The target is an FeS cluster biogenesis domain-containing protein from Lactobacillaceae: MKLTITDAALAQLKKVFPANSKLLLSFDDGVGPFSKVGVCSLDTSYDVIAVDKDAKVPDYDTKLSANSGDWYFKGYSKIYLDEDMKLDYKNNQVVLSGESGIMDSNIELKDLTKQSVE

The starting nanobody, numbered sequentially rather than by an antibody scheme, is: EVQLVESGGGVVQPGRSLRLSCAASGFDLFFYYMHWVRQAPGKGLEWIGNIQSFGNTDYNPSLKSLVTISRDDSTNTLYLQMNSLRAEDTAIYYCARRDGPSERDARYYWGKGTLVTVSS

Folding the sequences together gives this model.
Amino acid sequence: MKLTITDAALAQLKKVFPANSKLLLSFDDGVGPFSKVGVCSLDTSYDVIAVDKDAKVPDYDTKLSANSGDWYFKGYSKIYLDEDMKLDYKNNQVVLSGESGIMDSNIELKDLTKQSVE
Amino acid sequence: EVQLVESGGGVVQPGRSLRLSCAASGFDLFFYYMHWVRQAPGKGLEWIGNIQSFGNTDYNPSLKSLVTISRDDSTNTLYLQMNSLRAEDTAIYYCARRDGPSERDARYYWGKGTLVTVSS
Repeated sequence: MKLTITDAALAQLKKVFPANSKLLLSFDDGVGPFSKVGVCSLDTSYDVIAVDKDAKVPDYDTKLSANSGDWYFKGYSKIYLDEDMKLDYKNNQVVLSGESGIMDSNIELKDLTKQSVE
Repeated sequence: EVQLVESGGGVVQPGRSLRLSCAASGFDLFFYYMHWVRQAPGKGLEWIGNIQSFGNTDYNPSLKSLVTISRDDSTNTLYLQMNSLRAEDTAIYYCARRDGPSERDARYYWGKGTLVTVSS
């Protein structure tokens, strides 16, 4: 499983995320396999999240190899990800695509490195 | 064009510290796995460690207590700090840029190397 990040996307991430960040690819459907009953209209989304390099994120237990560094994701969400993914920056939007085409055309970049999490 | 130029090598006494530099041009260091690798006389390449986008580092476990990799994004320069140098640390030291999303698919761009000789 690999993530190829274009130079345009990397430049955008550098603008919005600080140094010493751990990078996460988040997929949270709220409803695992049950969401396929009729409609997939639940709060499913892909996000790119930065946390402090030393932050404890135990649910993000699986490494995703990227050209820029190691990213992490929730291993149980693997069914919603592709083996070869691409992160690009087009029309002021961060776009995630996979082997079957676009997965999310407007990914939210969340900087949680400064969050006081309790 | 991509260029990597190592500097800071030379003759140093055992027990001393030394900082090597790798000046990068033609690309932004921030965006790549950047590695330090060394080759002692008559031996193969030994990986020292890397620094990744956003600053994460990974080290050869046998060297982890003796070395630190850092970079200065404003000067586009990679550093290797080496402490408590020993004769076995005598080697040519290279910096290398990883191109590719995985180690198995990666190609590497290498610097020319800088010689460090640890001798009394």

All structures and binding effects here come from computation, not experiment.

The first variant combines F31W, Y32T, S53N and S102F, and predicted affinity falls sharply. In the starting nanobody, F31 of CDR1 rests on the target's helical L10 and A11, while S53 of CDR2 hydrogen-bonds to the backbone of target S68. Larger side chains may crowd these sites, but the variant cannot be placed reliably. The starting design remains the incumbent, the best so far.

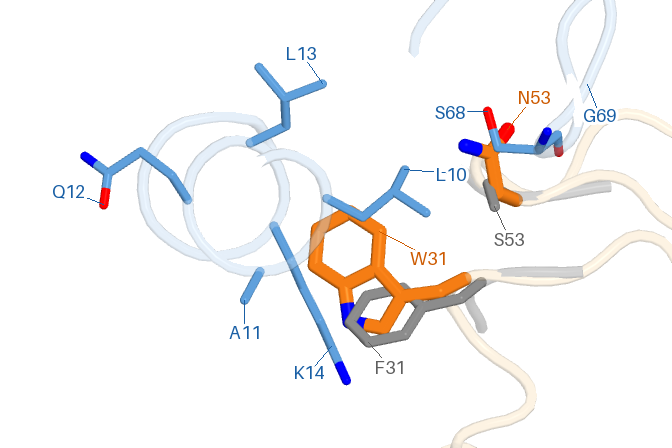
F31W and S53N are overlaid on the earlier pose near target L10, A11 and S68, with old side chains gray, new ones orange and target residues blue. These views use one predicted model apiece and draw its polar contacts as dashes; the discussion ignores those that don't recur across predictions.

With Y32A, Y33I, F54Y and S102G, the nanobody is much less likely to bind, by the model. The incumbent's Y33 hydrogen-bonds to target G69 and D70, and its F54, in CDR2, nestles among target L13, K14, F17 and L23. A hydroxyl may be unwelcome in that largely nonpolar pocket, though no dependable structure confirms this.

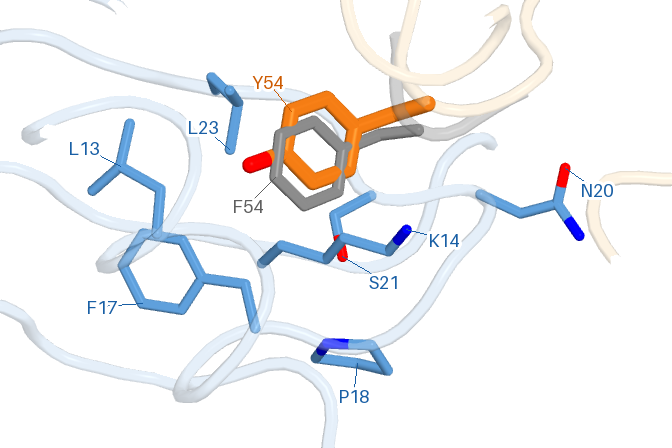
F54Y is shown among target L13, K14, F17 and L23.

Y33S, S53Y, F54I and P101H together are predicted to impair binding severely. All four replace contacting residues, including P101 of CDR3, which lies against target K2 and N67. The binding orientation becomes uncertain, and no single substitution can be blamed.

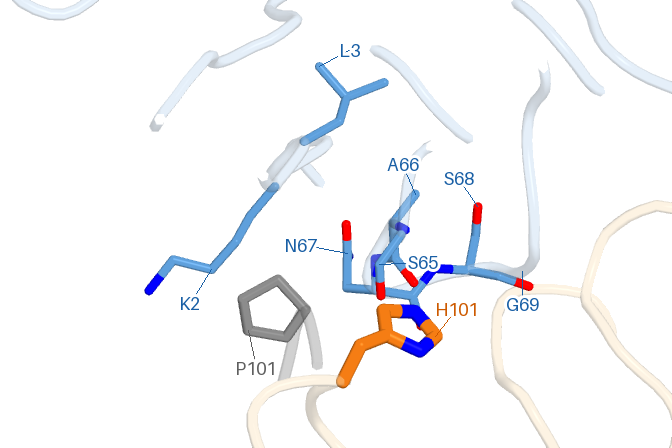
P101H is overlaid on the earlier pose beside target K2, S65 and N67.

A variant carrying Y32F, G100R and S102N is inferior by the score. The original residues only graze the target, and the variant has no trustworthy placement, so contacts explain little. Arginine might restrict CDR3 where glycine lets it bend.

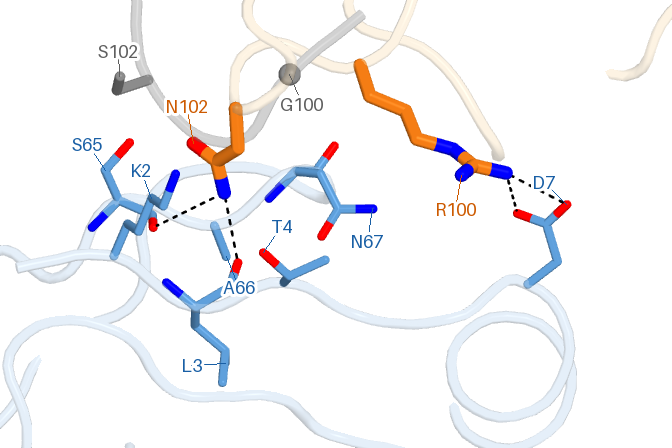
S102N and G100R appear near target K2, S65 and N67.

Next come F30D, Y32H, Y33P and G55M, and predicted affinity rises. D30 lies against target K14, as phenylalanine did, and adds a hydrogen bond from its own backbone, while H32 stays peripheral. P33 gives up tyrosine's hydrogen bonds and rests on target S68, and M55 reaches target A19. Elsewhere, binder Q52 gains a hydrogen bond to target D70, while binder D28 loses its salt bridge to target K14. The gain belongs to the set as a whole, and this variant becomes the incumbent.

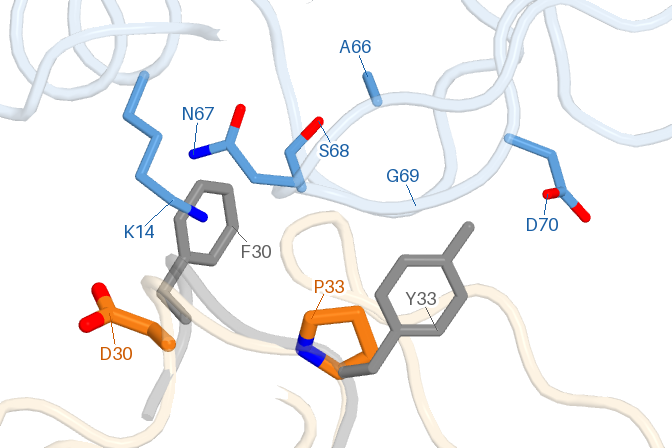
Y33P and F30D are shown with target K14, S68 and D70.

Adding P33Y, P101I and R104D is predicted to impair binding. Tyrosine recovers its hydrogen bonds to target G69 and D70, but I101 lacks those that proline's backbone makes to target S65 and A66. Position 104 makes no lasting contact either way. Binder D58 also comes close to target D70, so repulsion and lost backbone bonds may outweigh the added packing.

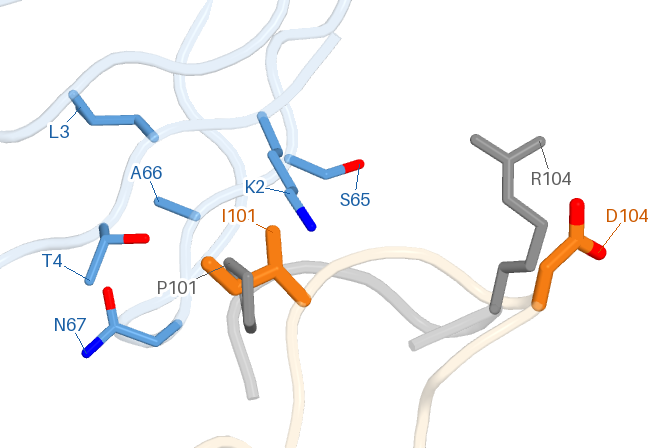
P101I and R104D are shown with target K2, T4, S65 and A66.

The lone reversion M55G, in CDR2, is superior by the score and is carried forward. Methionine leans on target A19, whereas glycine merely brushes target N20, so the contacts do not explain the gain. Glycine may suit the loop's turn better, and the earlier improvement probably comes despite the methionine.

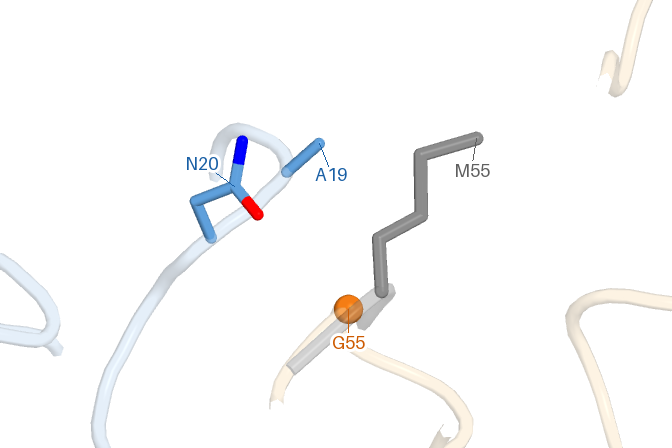
M55G appears beside target A19 and N20.

With P101W alone, predicted affinity falls. Tryptophan touches more of the target and hydrogen-bonds to the backbone of target L3. However, proline's backbone bonds to target S65 and A66 disappear, as does the salt bridge from binder D105 to target K2. Proline's rigid ring plausibly holds CDR3 in the shape those interactions need.

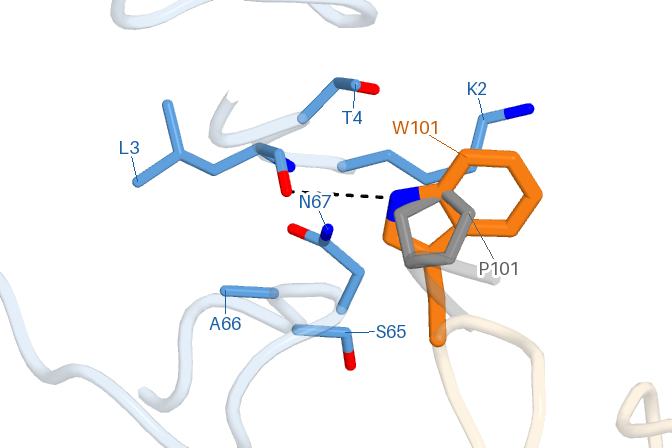
P101W is shown against target K2, L3, S65 and A66.

The combination F31Y, N56H and R98V is far inferior by the score. In the incumbent, F31 covers the target helix, while N56 and R98 hydrogen-bond to the backbone of target S21 and A66, respectively. Valine's side chain cannot donate such a bond, which is one possible cause, but the new contacts cannot be read with confidence.

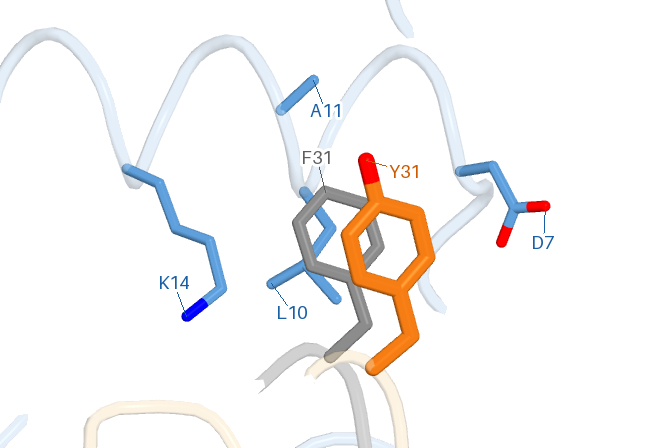
F31Y is shown by target D7, L10, A11 and K14.

F54L, R98G and S102Q make the nanobody far less likely to bind, by the model, and no convincing complex emerges. Leucine may underfill the space between target L10, L13 and L23, while glycine removes the arginine side chain that reaches target A66.

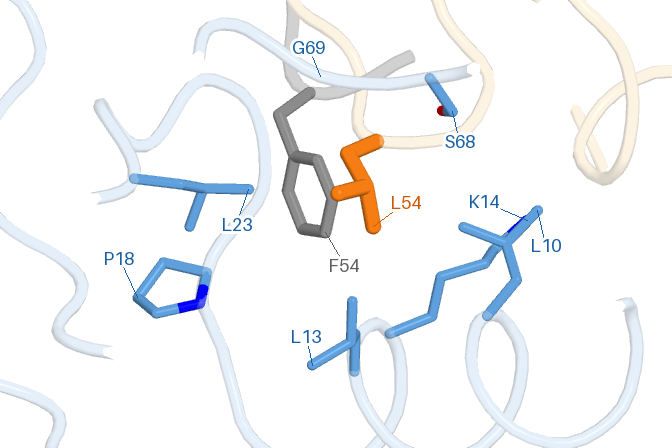
F54L appears among target L10, L13, K14 and L23.

When P33K, R98E, G100V and P101V are made together, predicted affinity falls. K33 forms a salt bridge with target D70 and V100 meets target K2, but positions 98 and 101 both lose their bonds to target A66. Binder D30 and S53 also lose polar contacts with target K14. The new charge pair seems insufficient to offset these losses.

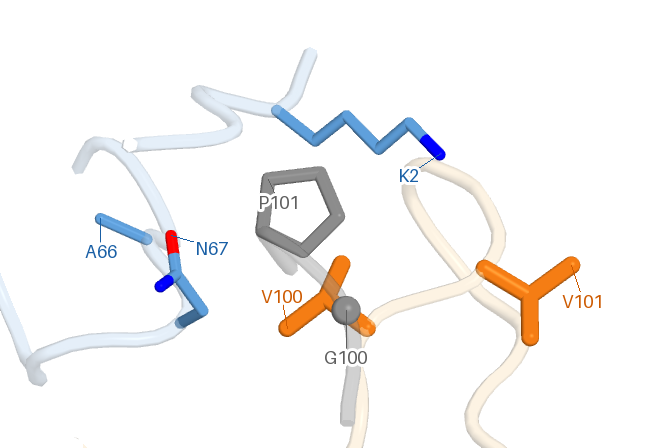
P101V and G100V are shown near target K2, A66 and N67, with the old binder overlaid on the new pose.

H32Y, F54N and P101I are predicted to impair binding greatly. The geometry is unresolved, but asparagine is a small, polar replacement for a ring surrounded by target leucines, and isoleucine may again disturb the backbone bonds to target S65 and A66.

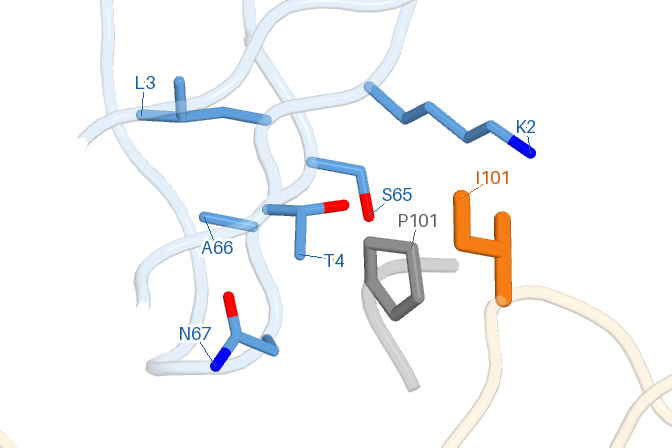
P101I is overlaid on the earlier pose near target K2, S65 and A66.

With L29S, D30W and P33I, all in CDR1, predicted affinity rises sharply. W30 trades aspartate's salt bridge and backbone bond to target K14 for packing across target L10 and K14. I33 keeps proline's contacts with target N67 and S68 and extends to G69, while position 29 stays off the interface. Binder F54 also regains contact with target F17, although Q52 loses a hydrogen bond to target D70. Broader nonpolar coverage is a plausible source of the gain, and all three substitutions enter the incumbent.

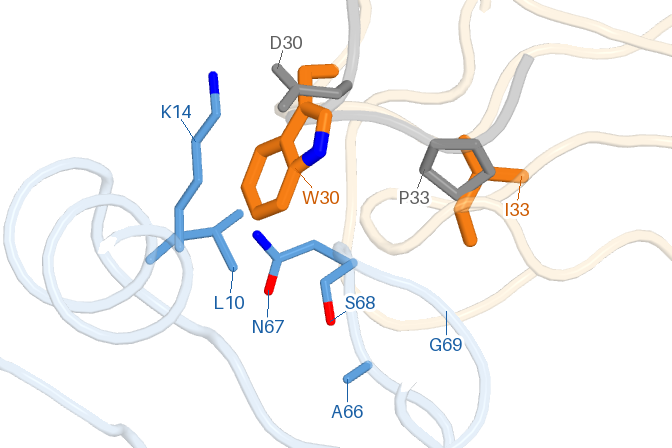
P33I and D30W are shown with target L10, K14, N67, S68 and G69.

A variant with W30F, F31T, H32Y and I33Y is far inferior by the score. Coverage of the target helix shrinks, as F30 touches only target K14 and T31 only target L10. Y33 makes several hydrogen bonds, but binder N56, P101 and D105 each lose a polar contact, so the damage may be spread across the interface.

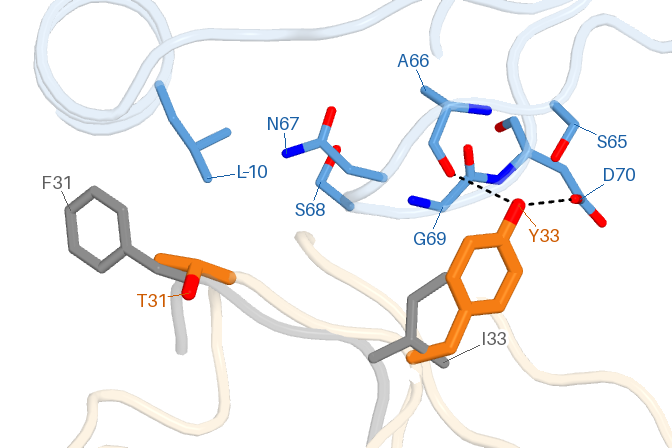
I33Y and F31T appear with target L10, A66, G69 and D70.

On its own, W30F is predicted to impair binding severely. Phenylalanine still meets target K14 but no longer reaches L10, and a restored salt bridge from binder D28 to target K14 does not compensate. This isolates position 30: tryptophan's larger ring system appears valuable because it spans both helix residues.

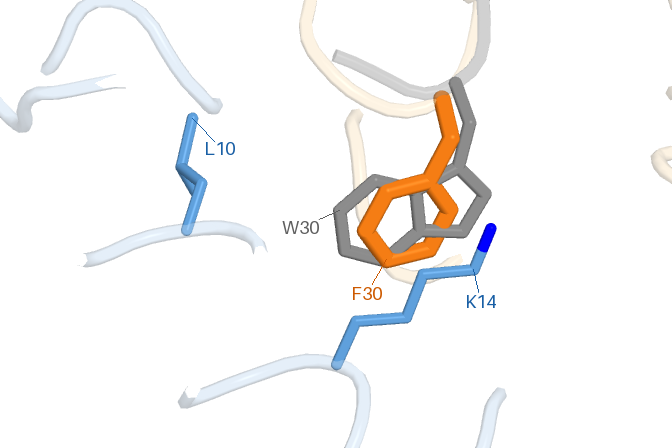
W30F is shown against target L10 and K14.

S29L, W30F and I33Y, each a return to a starting residue, leave the nanobody much less likely to bind, by the model. Position 30 again loses target L10. Y33 hydrogen-bonds to target D70 but lacks isoleucine's contact with N67 and S68. W30F could account for the drop, so the other two effects remain uncertain.

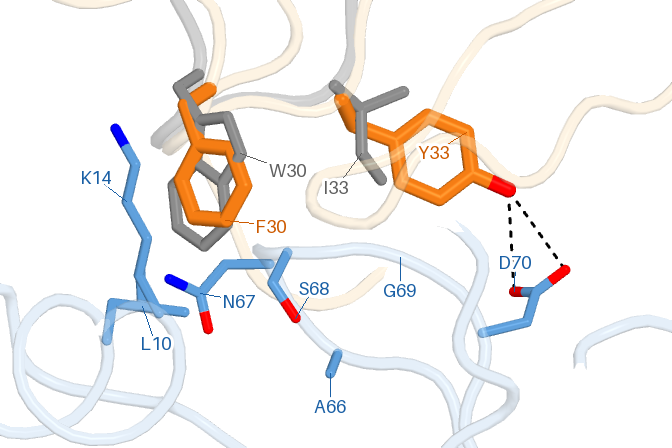
I33Y and W30F are shown with target L10, K14, G69 and D70.

With D28G, F31W, Q52K and G100Y, predicted affinity falls steeply. The incumbent's F31 fits against target D7, L10 and A11, and its Q52 hydrogen-bonds to the backbone of target D70. Added bulk and altered charge may disrupt both sites, but the modelled complex is too uncertain to tell.

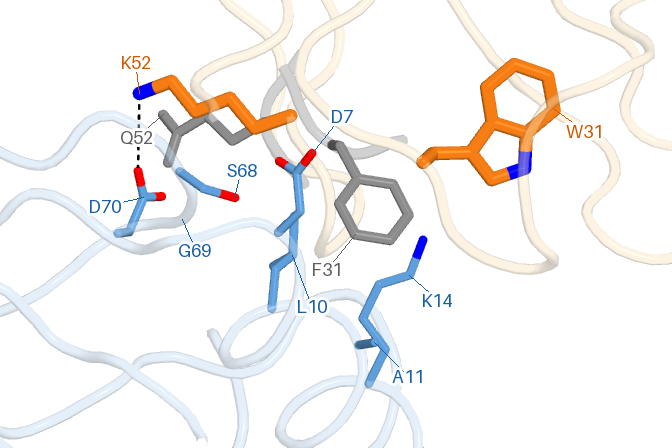
Q52K and F31W appear near target D7, L10, A11 and D70.

The best design overall carries L29S, F30W, Y32H and Y33I relative to the start, and is far superior to it by the score: EVQLVESGGGVVQPGRSLRLSCAASGFDSWFHIMHWVRQAPGKGLEWIGNIQSFGNTDYNPSLKSLVTISRDDSTNTLYLQMNSLRAEDTAIYYCARRDGPSERDARYYWGKGTLVTVSS

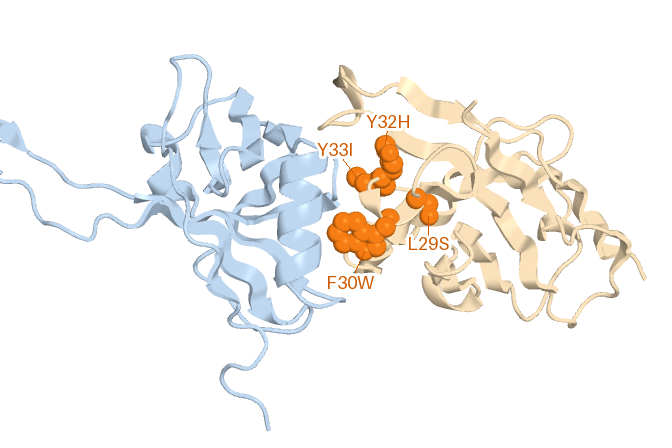
The final complex shows the target in pale blue and the binder in pale orange, with side chains that differ from the start as orange spheres.

Against this target, the predictions favor aromatic coverage of the helix, with binder W30 spanning target L10 and K14, and binder F31 on target D7, L10 and A11. They also favor phenylalanine at binder position 54, in the pocket formed by target L13, F17 and L23. Along the target's N67 to D70 stretch, the preferred binder offers a nonpolar I33, with Q52 and a small S53 bonding to the backbone. Binder N56, R98 and P101 hold further target backbone, and D105 pairs with target K2.

Single substitutions support W30, G55 and P101 directly, whereas the other preferences rest on combined changes or modelled contacts. The predictions argue against shrinking W30 to phenylalanine or adding bulk at G55 or P101 and, more tentatively, against replacing F31, S53, F54 or R98. An added contact or salt bridge is not enough to raise predicted affinity when it costs helix packing or established backbone hydrogen bonds.